Student: The target is an N-acetyltransferase domain-containing protein from Cyanophyceae: MLDAAIAIYLEAFPPNERHPESLIRDRILSGRERLIVGELESQVAFMALIWPLSGQPFGLLDYAAARQDCRGLGLGTAFMGFLRQYCQQRGEYLLLEVEDPKLAVDERDRHVRLRRIEFYRRSGGSLLENVPYILPPLQESTPTPMVLMLFPSDRAQPPSAGLMRELIQQIYWELCQRDASDPYLNSFLDQIVDPIVQT

The starting minibinder is: DDDDEDDKLFDWQFVPADDDDGEAKGDKPQLRKLRLKLSDGEEWDVYIAQKNGVVGLAIFPAGPVDVDKVFKKLEKKLDKYLAKL

In silico complex, binder last:
């Protein structure tokens, strides 16, 4: 199960878009990161990693991918359907990091980024419009401005700006070992103010 | 009848198909079962039926079930959903 999930991870995410294999293995084996494996006909076809944020009913959907030869079979839609039910039963939420269509390099890239956002919306998520966010550098990457989505959406009890700032600080510390002095974190954190707009 | 009791026990979802979900054409839906295994030992089944631009899902913890019965119910629910569009 673990080796097959790691194979999908390495296939789906280039090094500049992911944490190293050894770190991911350690997170899974220690139980700090949740692994979910999807099987079709007893063959591993899908993997996902969820990072639960300490002391919060929130987690980060860290990575999710179908095995390349299993794409086009509705596995992403099915997984998000499971997550919606699973989260709702537990009163829990996920944050999703998605590429910003406004920063697309061309129109094709913009369309791809918009389709990703619509996929999550159709599954029950929403964009957090007034929450700037920077993904700090991973392996030999540059810092990447991203947008956050809330999943499932909750317009009746939206997260406060204070909670969002706390959750983002937890992402920086827990996944990236970057504390409150981090210059990328400090470049945007104070811009997050109430009300949080969900679209 | 007993179908009404099963309807209350199952969580059904109907979602517009995405480009990555593939196309199902004709009167017969595409049917798949995805087994999800969580690292804490939980296992869940997602039954998938796709027809006419809609994905129908039946989602519940793994257990002893009649797979053909679940698919037949999912197809029936999907047809009812499509008829209301």
């Amino acid at each position: 199960m673990l080796d097959a999930a790691i194979a999908i991870y390495l296939e789906a995410f280039p090094p500049n878009e992911r944490h190293p294999e050894s770190l991911i293995r350690d997170r899974i084996l220690s139980g700090r990161e949740r692994l979910i494996v999807g099987e079709l006909e007893s063959q591993v076809a899908f993997m996902a990693l969820i990072w639960p944020l300490s002391g919060q009913p929130f987690g980060l959907l860290d990575y999710a991918a179908a095995r390349q030869d299993c794409r086009g079979l509705g596995l992403g839609t099915a997984f998000m359907g499971f997550l919606r039910q699973y989260c709702q039963q537990r009163g829990e939420y996920l944050l999703l990091e998605v590429e910003d269509p406004k920063l697309a390099v061309d129109e094709r890239d913009r369309h791809v980024r918009l389709r990703r956002i619509e996929f999550y919306r159709r599954s029950g998520g929403s964009l957090l419009e007034n929450v700037p966010y920077i993904l700090p550098p991973l392996q030999e990457s540059t810092p990447t401005p991203m947008v956050l989505m809330l999943f499932p959406s909750d317009r009746a009890q939206p997260p406060s700006a204070g909670l969002m700032r706390e959750l983002i600080q937890q992402i920086y510390w827990e996944l990236c070992q970057r504390d409150a002095s981090d210059p990328y974190l400090n470049s945007f954190l104070d811009q997050i103010v109430d009300p949080i707009v969900q679209t | 009848d007993d179908d009404d009791e099963d309807d209350k026990l199952f969580d059904w979802q109907f979602v517009p198909a995405d480009d990555d979900d593939g196309e199902a054409k004709g009167d017969k839906p595409q049917l798949r079962k995805l087994r999800l295994k969580l690292s804490d030992g939980e296992e869940w089944d997602v039954y998938i039926a796709q027809k006419n631009g809609v994905v129908g899902l039946a989602i519940f913890p793994a257990g002893p079930v009649d797979v053909d019965k679940v698919f037949k119910k999912l197809e029936k629910k999907l047809d009812k959903y499509l008829a209301k569009l």

Where do they meet?

Tutor: The binder's second strand pairs with the target's strand R34–L40, and its sheet covers the target's helical stretch L75–R90. A binder loop lies near target G72–G74, R115 and R122. All structures and binding effects here are computed estimates that only experiments could confirm.

Student: If the binder mutations A17→S/D20→H/W44→F were the only difference, would binding stay the same?

Tutor: Yes, it is predicted to stay about the same, so the starting design remains. F44 covers target F82 and Y86 as tryptophan does, suggesting either ring can serve. H20 loses a backbone hydrogen bond to target G72, while S17, like alanine, only grazes target R122.

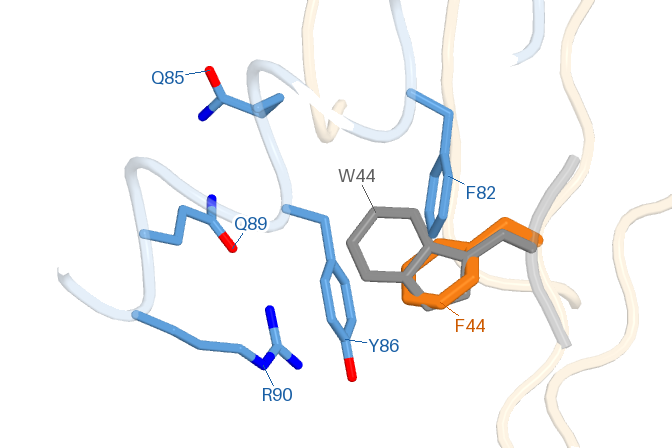
W44→F near target F82 and Y86, with the old side chain gray, the new one orange and target residues blue. Throughout, dashed lines are the polar contacts of just the one model drawn; the description keeps to bonds found in a majority of the models.

Student: Any binding penalty from P61→K?

Tutor: None predicted, and no bonus, so it is set aside. Neither residue at this fourth-strand position keeps steady contact with the target.

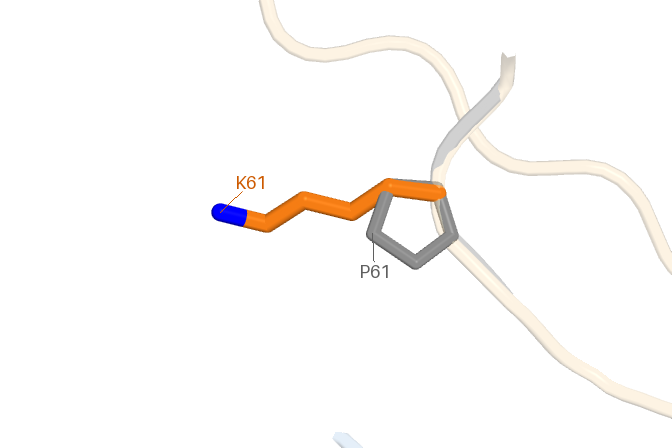
P61→K, with no target residue close enough to draw.

Student: What does R32→N/K37→M/E42→F do to the interaction?

Tutor: Nothing notable in the prediction, so we leave it. M37 keeps the backbone pairing with target V37 but loses the salt bridge to target E39, and F42 gives up the links to target Y86 and R90. Those bridges may be dispensable, or offset by gains such as N32's hydrogen bond to the target's L73 backbone.

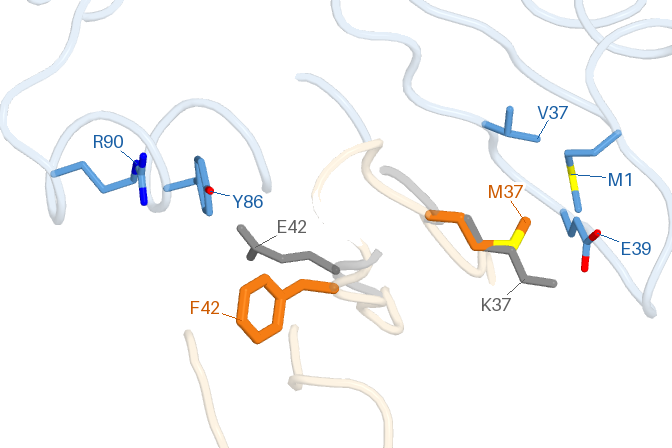
K37→M/E42→F with target M1, V37, E39, Y86 and R90.

Student: Would binding hold steady with D19→Y/D20→R/S39→P?

Tutor: Yes, as modelled, and nothing carries forward. Proline has no backbone NH, and P39 loses serine's hydrogen bonds to target L35, resting against target R34 instead. R20 sits near the like-charged target R116, while Y19 gains contact with target R115. Gains and losses may cancel.

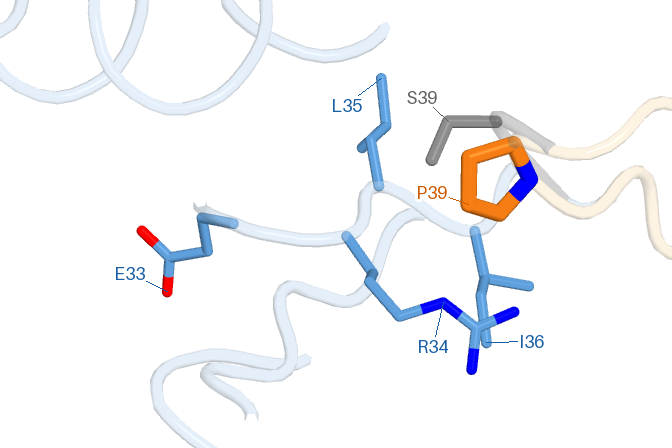
S39→P beside target E33, R34, L35 and I36.

Student: Is there a cost to G22→E?

Tutor: None; it is a predicted bonus and becomes the best design so far. In the binder's loop, glycine only brushes target G72, whereas E22 forms a backbone-to-backbone hydrogen bond with it. Binder E23 also settles against target L73. Replacing flexible glycine may steady the loop, so the benefit need not come from charge.

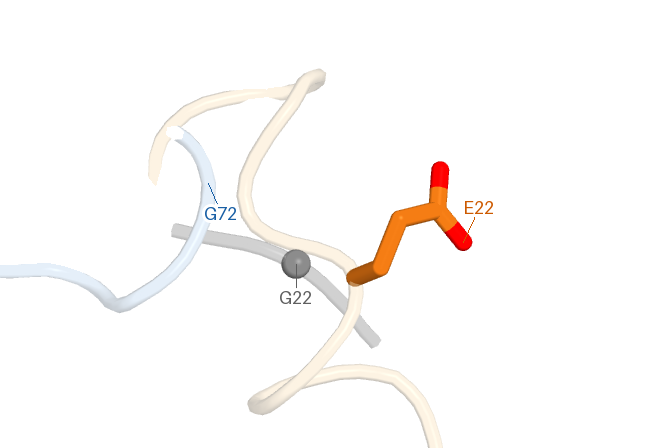
G22→E beside target G72.

Student: How does L38→V affect the interaction?

Tutor: It loosens the predicted interaction, so leucine stays. From the second strand, L38 reaches target I36, F82 and Y86. Valine keeps I36 and Y86 and adds target R34, but loses F82. It is probably too short to fill this hydrophobic patch.

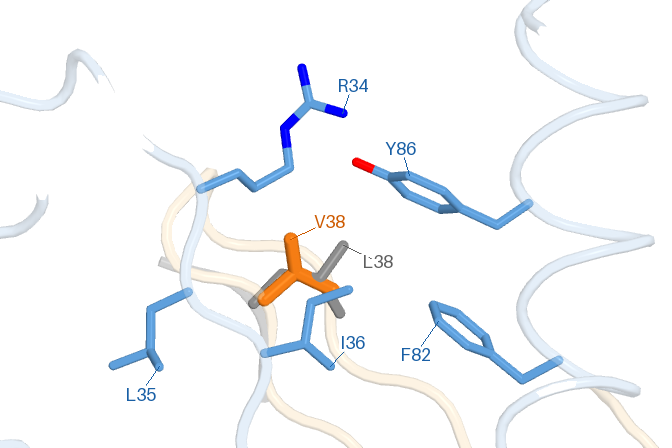
L38→V among target R34, L35, I36, F82 and Y86.

Student: With A17→S/L38→K/W44→T, would binding match the best design so far?

Tutor: No, it is expected to decrease, and the set is dropped. K38 and T44 both still touch target F82, but both lose target Y86. A charge in a greasy patch and the removal of a large ring are each plausible causes. S17 remains marginal to the interface.

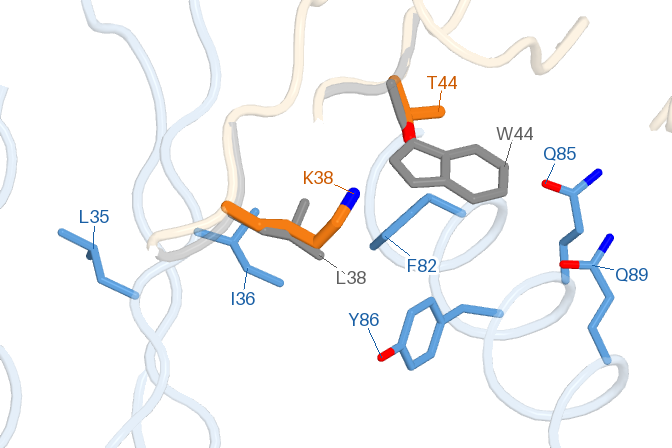
L38→K/W44→T with target I36, F82 and Y86.

Student: Any penalty from K33→L/L34→I/L38→V?

Tutor: Yes, a predicted penalty, so these go too. V38 again misses target F82. I34 keeps target G38 and L75 but loses E39 and L40, and position 33 hardly engages either way. The valine hurts on its own, so it could account for the result.

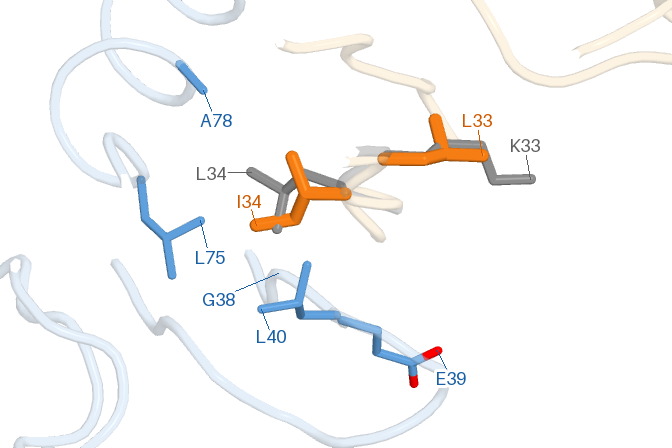
K33→L/L34→I near target G38, E39, L40 and L75.

Student: What does K33→S/L34→I/L36→N do?

Tutor: The predicted interaction holds without improving, so the best design so far stands. I34 sheds the same contacts, which points further toward valine as the previous round's problem. Polar N36 keeps target F82 but loses I36 and F79; the contacts don't explain why that is tolerated.

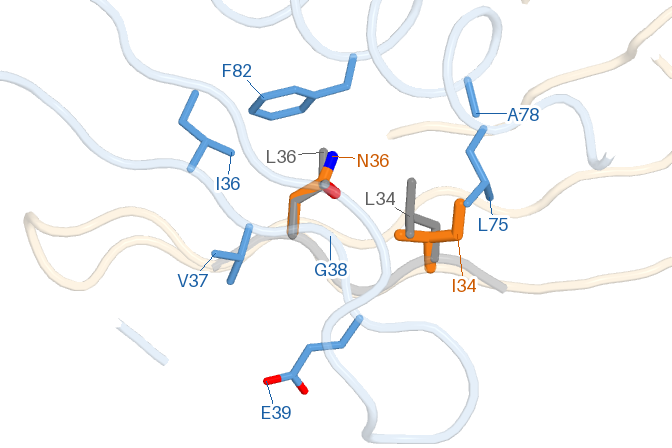
L34→I/L36→N with target I36, G38, L75 and F82.

Student: If I59→L were the only change, would binding be the same?

Tutor: No, modelled binding decreases, and isoleucine stays. On the fourth strand, I59 lies against target G81, F82 and Q85, with its backbone hydrogen-bonded to Q85. Leucine retains only F82. Branching next to the backbone suits strands and may fit this helix surface better.

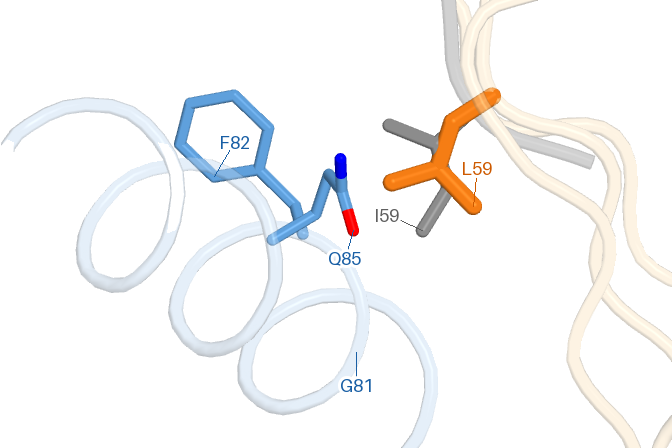
I59→L facing target G81, F82 and Q85.

Student: Does E23→D/F60→R/G63→Q carry a penalty?

Tutor: No, a computed bonus, making this the best design so far. D23 keeps the contact with target L73 and adds a backbone hydrogen bond to target G72. Positions 60 and 63 have no steady target contact before or after. The loop bond is a tempting explanation, but no mutation here is isolated.

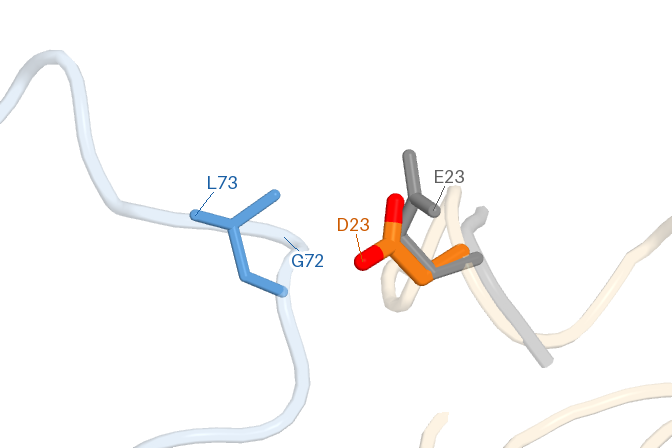
E23→D beside target G72 and L73.

Student: What does D19→Q do to the interaction?

Tutor: Nothing notable is predicted, so it isn't kept. Glutamine leans on target R115, which aspartate only skims, but that extra contact at the loop's edge seems to be worth little.

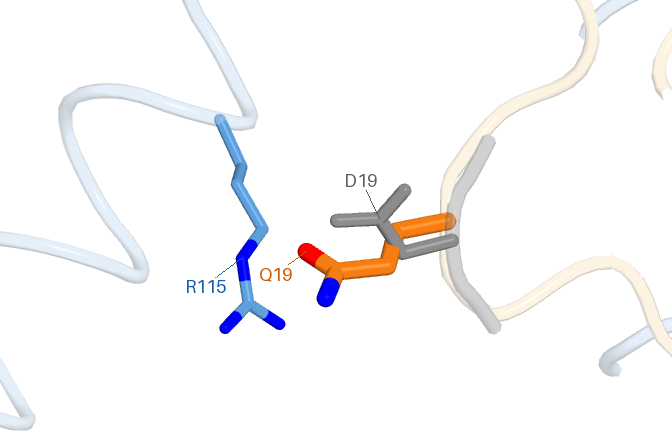
D19→Q near target R115.

Student: Would Q13→E/D19→E/V55→I leave binding unchanged?

Tutor: No, predicted binding falls, and we discard the set. E13 trades glutamine's contact and hydrogen bond with the target's G81 backbone for a salt bridge to target R84. E19 bridges to target R115, and I55 touches target T77 as valine does. Losing the G81 bond may matter, though no single mutation can be blamed. New salt bridges don't guarantee a gain.

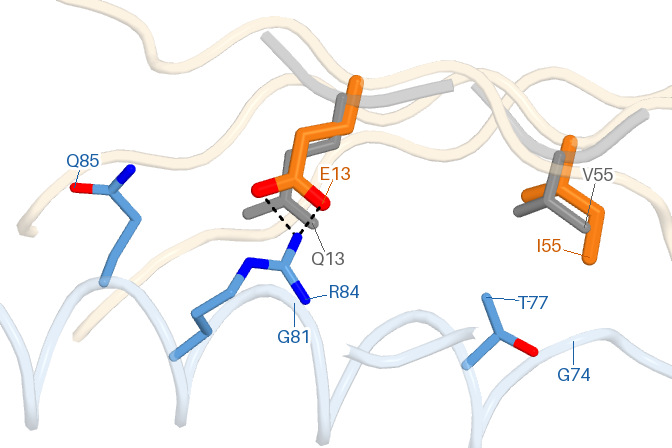
Q13→E/V55→I with target T77, G81 and R84.

Student: Any binding penalty from D23→F?

Tutor: Yes, a modelled penalty, so aspartate stays. Phenylalanine still touches target L73 but loses the backbone bond to G72, and binder Q50 loses its hydrogen bond to L73. Aspartate probably supports a loop shape that the bulky ring doesn't.

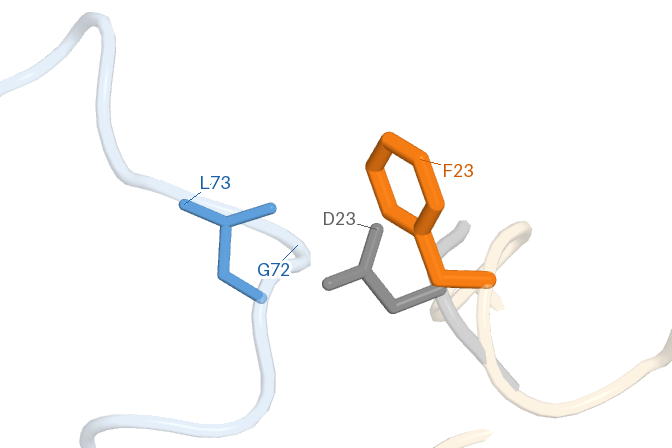
D23→F beside target G72 and L73.

Student: How does V15→Y/R32→I/W44→Y affect the interaction?

Tutor: It is predicted to loosen it, so the set is rejected. Y15 extends beyond target T77 to R122 and S123 and hydrogen-bonds to R84, while I32 keeps target L73. However, Y44 holds target F82 and Y86 but loses Q85, and binder E22 loses its bond to target G72. The disturbed loop may contribute, but the mutations can't be separated.

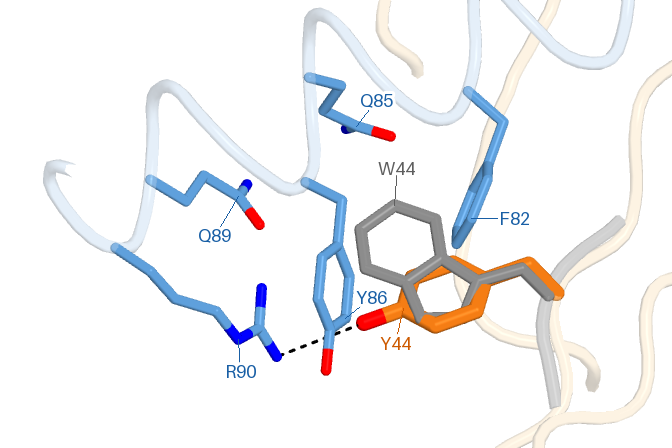
W44→Y with target F82, Q85, Y86, Q89 and R90.

Student: Which design comes out best overall?

Tutor: The one carrying G22→E/E23→D/F60→R/G63→Q, predicted to bind far better than the start, with a confidently modelled interface: DDDDEDDKLFDWQFVPADDDDEDAKGDKPQLRKLRLKLSDGEEWDVYIAQKNGVVGLAIRPAQPVDVDKVFKKLEKKLDKYLAKL

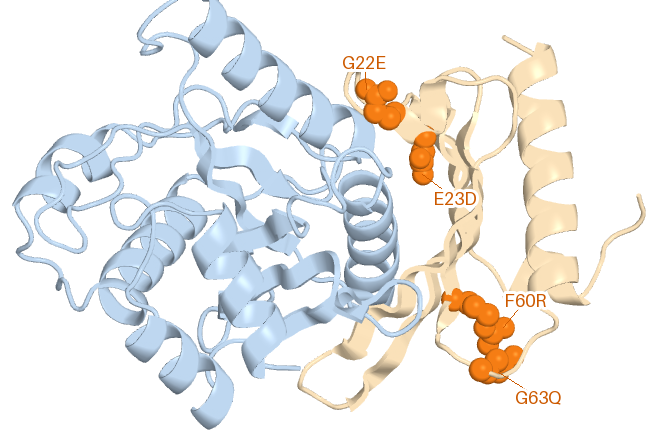
The final complex, target pale blue and binder pale orange, with side chains that differ from the start as orange spheres.

Student: So what does this target want from a binder?

Tutor: The predictions favor a strand paired with target L35, V37 and E39, beside a hydrophobic face covering target I36, F82 and Y86. On the binder, that means leucine at 38, isoleucine at 59 and probably a large ring, tryptophan or phenylalanine, at 44. L34 and L36 add to this face but appear more tolerant.

They also favor a loop whose backbone bonds to target G72, here through E22 and D23, and tentatively Q13 against target G81. They argue against glycine at 22, phenylalanine at 23, valine at 38, leucine at 59 and, less certainly, lysine at 38 or threonine at 44. Extra salt bridges and contacts around the rim show no reliable predicted benefit.